# Reading a minibinder interface with an AlkB homologue 8 protein

The target is the alkylated DNA repair protein AlkB homologue 8 N-terminal domain-containing protein from Ridgeia piscesae, possibly a single domain of it.

Target sequence: MGGIAQVCHAKLLGVTISQDLTWNKHVDNIVKKAGKRLYMLYQLKRAGITQKDLVSVYVSVVRPVLEYACPVWHTNLPRYLSDNIEVIQKRALKCIFPGLGYAEILRRYLDVLTWIR

Starting minibinder, 93 residues: DDEEEEERRAFEFFLEVAADIYDEYVENGSTEIDGYESPEEAVDRLEEIAVRRARREGVPARLVRREAAEFIRRALERGRSLEQLVAALAGVR

Folding the sequences together gives this model.
Amino acid sequence: MGGIAQVCHAKLLGVTISQDLTWNKHVDNIVKKAGKRLYMLYQLKRAGITQKDLVSVYVSVVRPVLEYACPVWHTNLPRYLSDNIEVIQKRALKCIFPGLGYAEILRRYLDVLTWIR
Amino acid sequence: DDEEEEERRAFEFFLEVAADIYDEYVENGSTEIDGYESPEEAVDRLEEIAVRRARREGVPARLVRREAAEFIRRALERGRSLEQLVAALAGVR
């Protein structure tokens, strides 16, 4: 039977481990979870929450999803997977700092925004 | 200083609790704070949950409640309704 469900996978301590030892499913899972939390950030922005408080939301709500167990899965992560993760960061930062380009945001706030590619 | 850092950690702890409840709503369509009769009650339930978890995890619960209340106050001073804030924090209407 050649019916590959592509890869069997399981969670161990919140990290998705795939049978082929790639990180595609884990990255998909964290992007999905972080995306839901990004929506929370957007709603708080619309509710008029200050930029300072939105930074706190990002670092306490969104960024931890992206960073959880990073030493386990981040080593040698393919560019396309790391790009998917960075999209979440980019969207969050543009939400918090709407008048700035992403490069400028990174330049000004790098040490506050610790998840770096 | 240490006091400011403790305040920030307590505020962020409250936000993490709200995010957990939000995740519950997204996954299940319901939450631990369902069934409230007013936005004020929803905020009270959210704060009580955060305080309960703070005690369990060794975070200063009085500080968590204080920082949450101050956050709510700041948001309301900017002209947003409490209902909108509750919906944003916990996905509940």

All structures and binding effects here are computed, and only experiments could confirm them.

## Helix 1 and the surface it faces

Trial 1. What does Y22F, in the binder's helix 1, do to the starting design?

Prediction: The mutation is predicted to be neutral. Binder Y22 hydrogen-bonds to the target's K36 backbone and rests against M40. Phenylalanine lacks the hydroxyl and loses that bond, but lies against both Y39 and M40, which may compensate. The starting design remains the current lead.

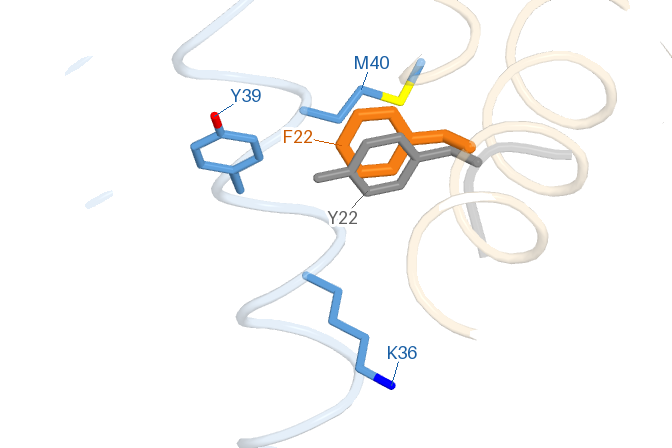
Y22F beside target K36, Y39 and M40, with the old side chain gray, the new one orange and target residues blue. The close-ups each come from a single predicted structure, whose polar contacts are dashed; the text follows the consensus of the predictions, so the two can differ.

Trial 2. How does V26R, one turn further along, fare?

Prediction: It is expected to hurt and is dropped. Binder V26 sits against target K36, whereas arginine only grazes Y39. Binder R80 gains contact with target G48, but binder E16 leaves S60. A long, positive side chain probably suits the neighborhood of a lysine less well than compact valine.

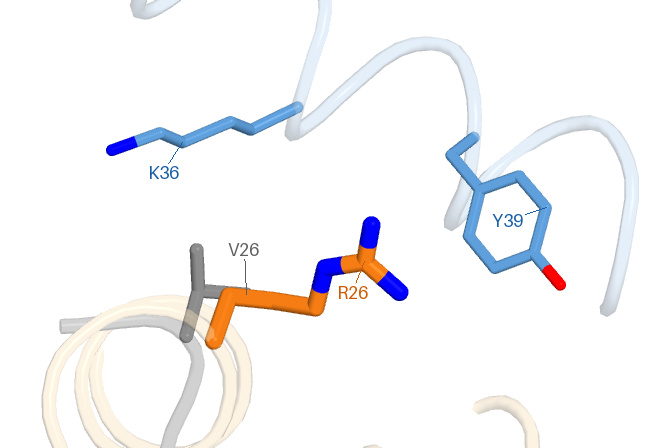
V26R with target K36 and Y39.

Trial 3. What follows from R8F, early in helix 1?

Prediction: The predicted effect is strongly negative, so the current lead stays. Binder R8 has no stable contact to lose, and the variant cannot be placed reliably on the target. The contacts offer no explanation.

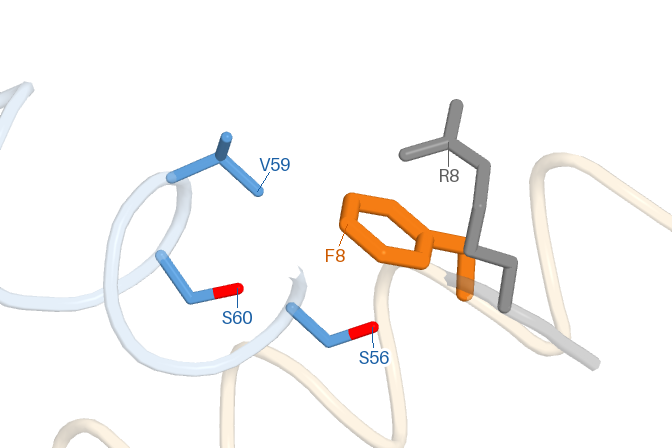
R8F near target S56, V59 and S60.

Trial 4. What happens when F11A and Y22L in helix 1 join R78L in helix 3?

Prediction: The set is predicted to be severely damaging and is discarded. In the current lead, binder F11 lies against target D53 and S56, Y22 engages K36 and M40, and R78 hydrogen-bonds to the G48 backbone while touching T50. The variant has no dependable bound arrangement. Losing aromatic surface and hydrogen-bond donors together may be too much, though no single mutation can be blamed.

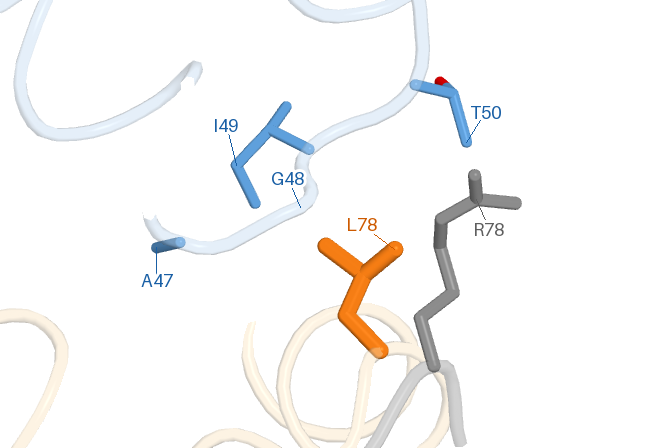
R78L, overlaid on the earlier design's pose, with target A47, G48, I49 and T50.

Trial 5. How do E12Q and Y22F perform together in helix 1?

Prediction: This variant is expected to be a stronger binder and becomes the current lead. Binder Q12 touches target S60 as E12 does, and F22 again trades the K36 hydrogen bond for contact with Y39. Binder L15 gains S60 and A19 gains M40, while E16 leaves S60. Since Y22F alone is neutral, the gain points to E12Q or the pairing. An uncharged amide may be easier to bury beside serine than a carboxylate.

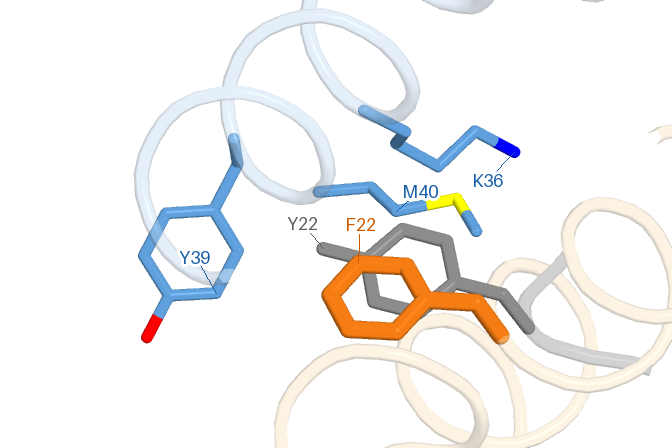
Y22F with target K36, Y39 and M40.

## Helix 2 and the rim around target G48

Trial 6. What is the effect of A50L in helix 2?

Prediction: It is predicted to be deleterious and is not kept. Neither alanine nor leucine at binder position 50 holds a contact with the target. The larger side chain might disturb the binder's own core, but the interface contacts cannot show this.

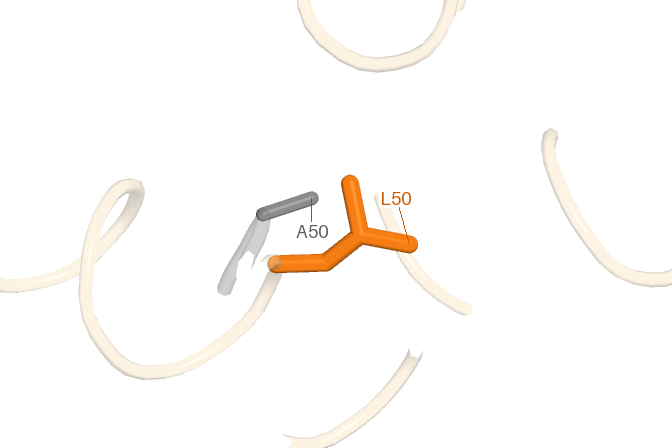
A50L, with no target residue close enough to draw.

Trial 7. What comes of R8E in helix 1 with R78N in helix 3?

Prediction: The pair is predicted to be tolerated, leaving the current lead in place. Binder position 8 stays out of steady contact with either charge. Binder R78 rests on target T50 in the current lead, while N78 hydrogen-bonds to the G48 backbone. One modest contact with this target loop appears to substitute for another.

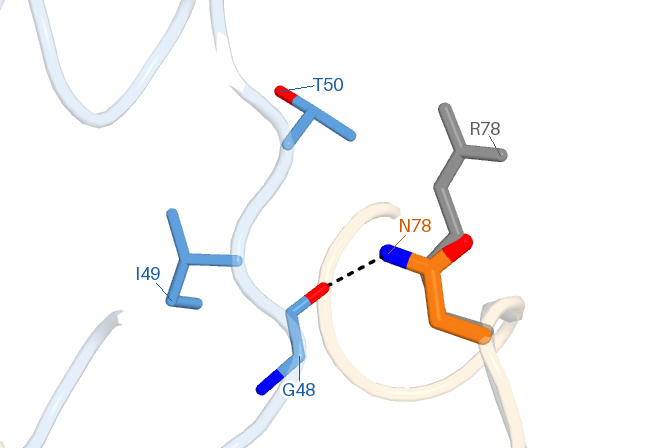
R78N beside target G48, I49 and T50.

Trial 8. How do F11R and Q12N in helix 1 fare with R80N, in the loop after helix 3?

Prediction: The result is expected to be a weaker binder and is set aside. Binder R11 hydrogen-bonds to target S56, where F11 lays its ring. N12 keeps contact with S60 and adds a hydrogen bond. N80 bonds to the A47 backbone, replacing the fit of R80 against A47 and G48. These bonds may not repay the lost packing, since polar groups must shed water to form them.

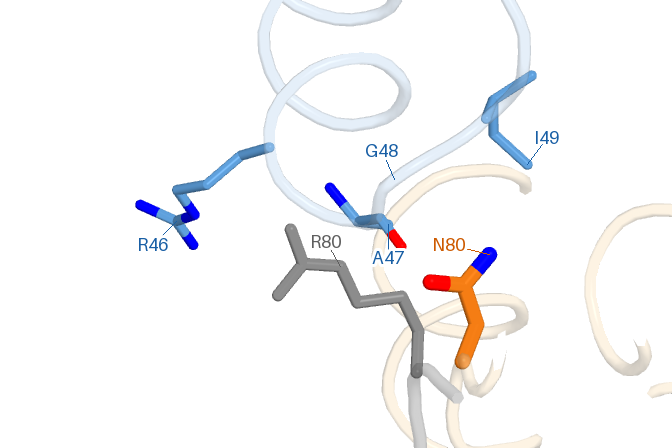
R80N with target R46, A47, G48 and I49.

## The stretch facing target R37 and M40

Trial 9. What do A18L and F22P do in the middle of helix 1?

Prediction: They are expected to hurt badly, and neither is retained. Binder A18 only brushes target M40, while F22 covers Y39 and M40. The variant yields no trustworthy complex. Proline removes the ring and tends to break helices, making it the likelier cause, although crowding by leucine is also possible.

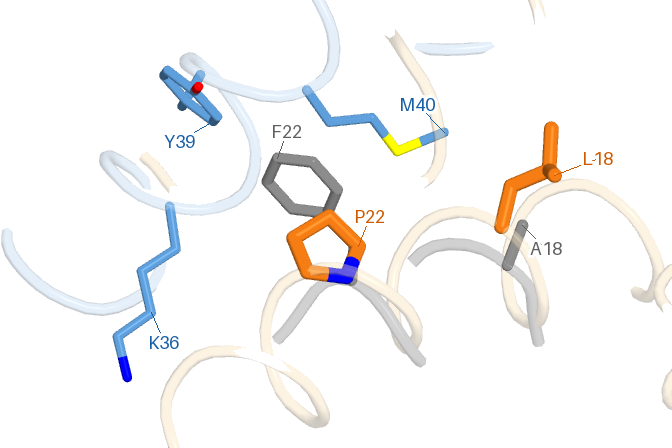
F22P and A18L near target K36, Y39 and M40.

Trial 10. What results from F22M and D23E in helix 1, plus R74I in helix 3?

Prediction: The predicted effect is sharply negative, and the current lead stands. Binder M22 still touches target Y39 and M40. E23 keeps the R37 salt bridge of D23, adds one to K33 and touches K36, while binder E16 also pairs with R37. However, I74 cannot replace the salt bridge from R74 to target D53. Binder F11 and L15 both leave S56, and L15 leaves S60. Losses around D53 and S56 may outweigh the new charge pairs.

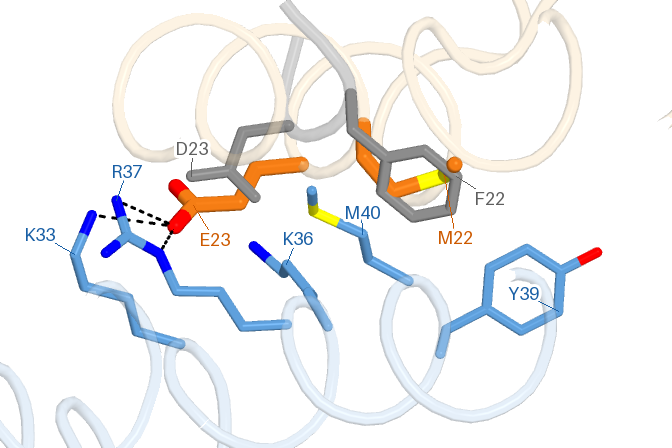
D23E and F22M with target K33, K36, R37, Y39 and M40.

Trial 11. How does the binder respond to A19Y and F22M in helix 1 with L89A in helix 4?

Prediction: The combination is predicted to be highly deleterious and is dropped. In the current lead, binder A19 nestles against target R37, M40 and V61, F22 meets Y39 and M40, and L89 meets L44. No reliable placement emerges for the variant. Tyrosine may overfill the space at 19 while alanine leaves a gap at 89, but their effects are not separated.

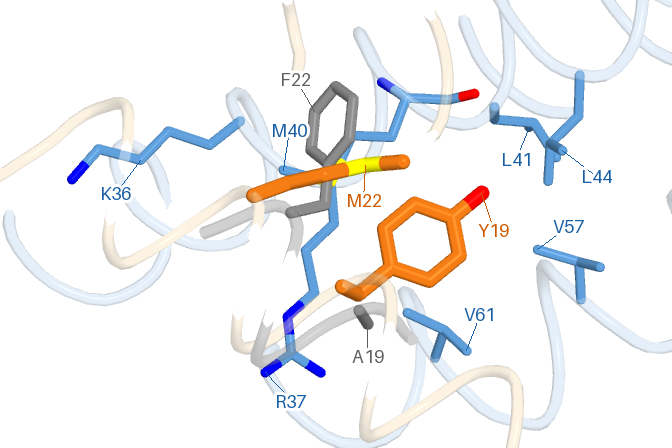
A19Y and F22M among target R37, M40, L44, V57 and V61.

Trial 12. What does D23E do by itself?

Prediction: It is predicted to be beneficial and is carried into the current lead. Binder D23 forms a salt bridge with target R37, whereas E23 pairs with both K33 and R37 and lies against K36. Binder E27 also comes to touch K36. Glutamate's extra methylene probably gives it the reach to serve this basic cluster. The loss in trial 10 therefore seems to come from F22M, R74I or the combination.

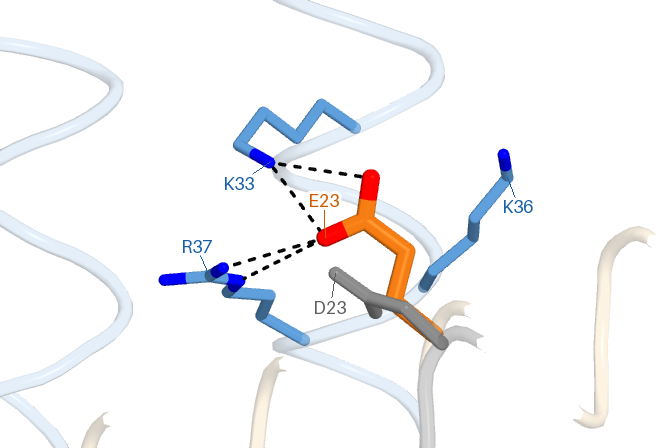
D23E facing target K33, K36 and R37.

## The flanks of helix 1 and the helix 3 patch

Trial 13. What happens with E3Q and R8F in helix 1 and E70L in helix 3?

Prediction: The set is predicted to be advantageous, and all three mutations enter the current lead. Binder positions 3 and 70 make no steady target contact before or after. F8, unlike R8, skims target S56, V59 and S60. Binder Q12 gains a hydrogen bond to S60, while L15 leaves S56. These small shifts do not identify a cause. R8F alone is strongly unfavorable in trial 3, so its effect apparently depends on the surrounding sequence.

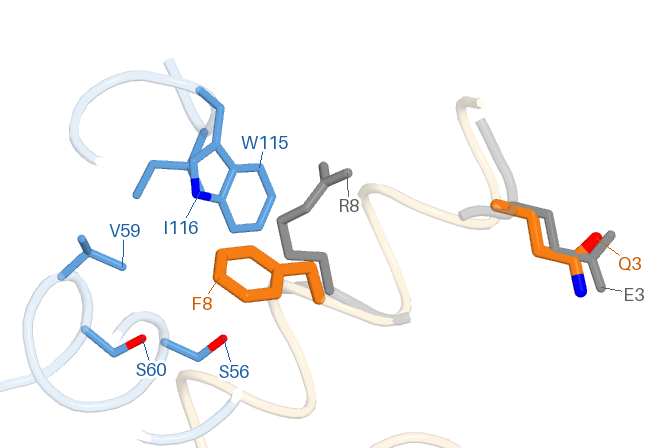
R8F and E3Q with target S56, V59, S60, W115 and I116.

Trial 14. How does Y25Q in helix 1 fare?

Prediction: No real change is expected, and the current lead keeps Y25. Neither side chain holds a contact with the target, which plausibly explains why this ring is dispensable.

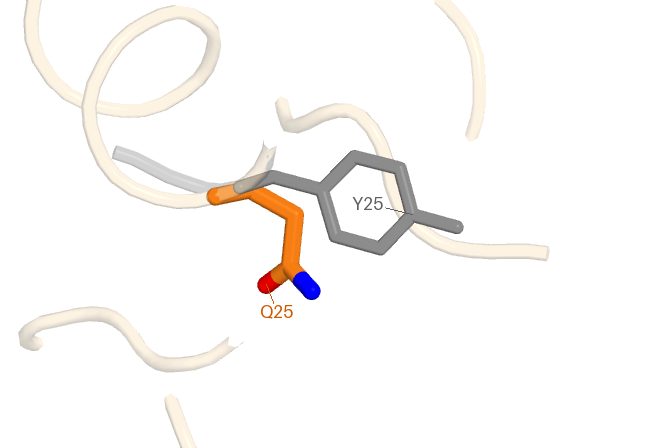
Y25Q, with no target residue within drawing range.

Trial 15. What is the effect of E5R in helix 1 with F71M in helix 3?

Prediction: This variant is expected to be a much weaker binder and is not adopted. Binder position 5 stays clear of the target. F71 spans target I49 and D53, but M71 touches only I49, and binder L15 loses S60. Flexible methionine may fill this site less well than a flat ring, though the charge change at 5 could contribute.

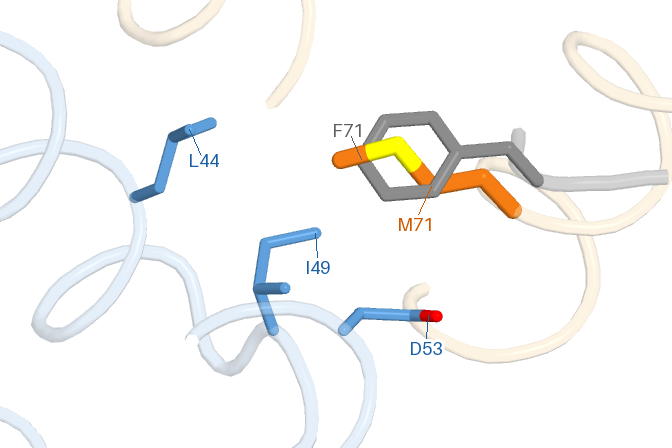
F71M beside target L44, I49 and D53.

Trial 16. What follows from E16Q in helix 1, E32D in a loop and Q84E in helix 4?

Prediction: Together they are predicted to be neutral and are not carried forward. Binder position 16 exchanges a salt bridge with target R37 for a hydrogen bond to the S60 backbone. Position 32 stays out of contact, and either residue at 84 just grazes target A47. Binder L15 regains S56 as R80 loses G48, so the trades seem to balance.

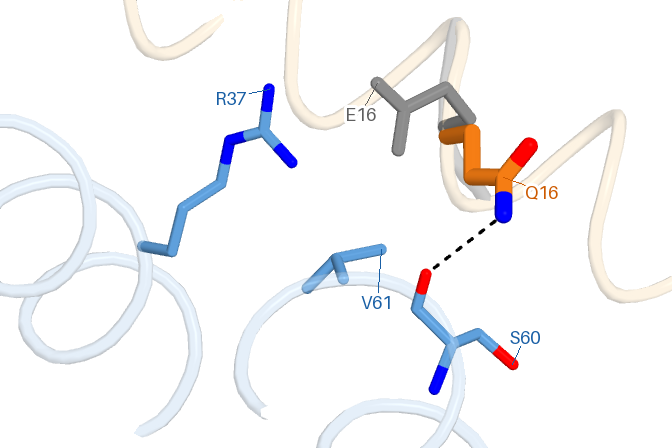
E16Q with target R37, S60 and V61.

Trial 17. How do E23D, D44E and F71M, in helices 1, 2 and 3 respectively, fare together?

Prediction: They are predicted to be very damaging, so the current lead holds. Binder D23 keeps target R37 but loses the K33 and K36 contacts of E23. Position 44 stays uninvolved, and M71 this time retains both I49 and D53. The binder-to-target links Q12–S60, E16–R37 and E27–K36 disappear, while F11–D53, L15–S56 and A75–I49 appear. Undoing D23E probably contributes. F71M is again suspect, although lost contact with D53 cannot explain both of its trials.

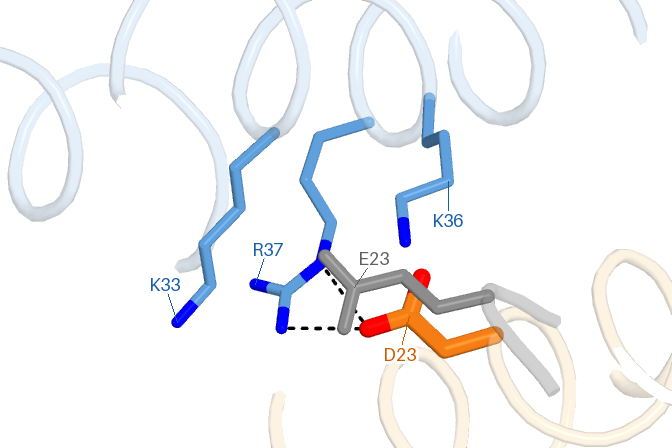
E23D with target K33, K36 and R37.

Trial 18. What does D20N do in helix 1?

Prediction: It is predicted to be tolerated, with no gain, so the current lead keeps D20. The salt bridge to target R37 becomes a hydrogen bond, and binder F11 loses S56. With binder E16 and E23 also near R37, this particular charge may be redundant.

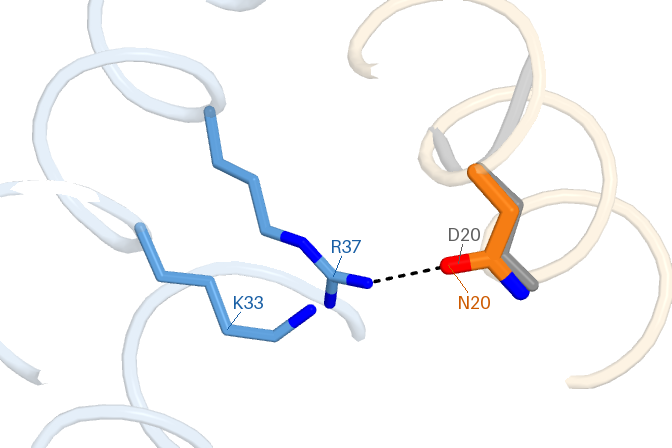
D20N near target K33 and R37.

## What this target wants from a binder

The best design comes from trial 13. It carries E3Q, R8F, E12Q, Y22F, D23E and E70L, has a confidently modelled interface, and is predicted to bind far better than the start.

Final sequence: DDQEEEEFRAFQFFLEVAADIFEEYVENGSTEIDGYESPEEAVDRLEEIAVRRARREGVPARLVRREAALFIRRALERGRSLEQLVAALAGVR

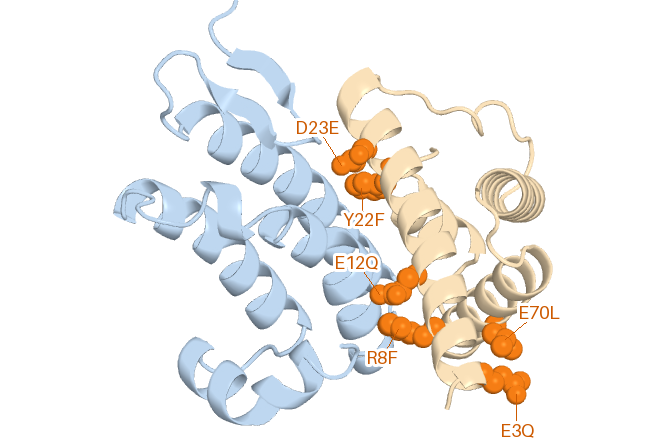
The final complex, with the target pale blue, the binder pale orange and side chains that differ from the start as orange spheres.

The predictions favor acidic side chains facing target K33, K36 and R37. Glutamate at binder position 23 has the clearest support. E16, D20 and E27 join it, although an amide is tolerated at 16 or 20.

Along the same helix, the favored design has a small residue at 19 against target M40 and V61, an aromatic ring at 22 over Y39 and M40, and compact V26 by K36. Uncharged Q12 meets target S60, flanked by hydrophobic F11 on S56 and L15 on V57.

Beyond helix 1, binder F71 covers target I49 and D53, R74 pairs with D53, and A88 and L89 cover L44. Binder R78 and R80 hold the target's A47 to T50 stretch, with asparagine tolerated at 78. Support for these residues comes from contacts and combined mutations, so their individual worth is uncertain.

The predictions argue against arginine at binder position 26 and leucine at 50. Less directly, they disfavor proline at 22, bulk at 19, and removing the rings at 11 and 71 or the charge at 74. Phenylalanine at 8 is favored only in the company of other mutations.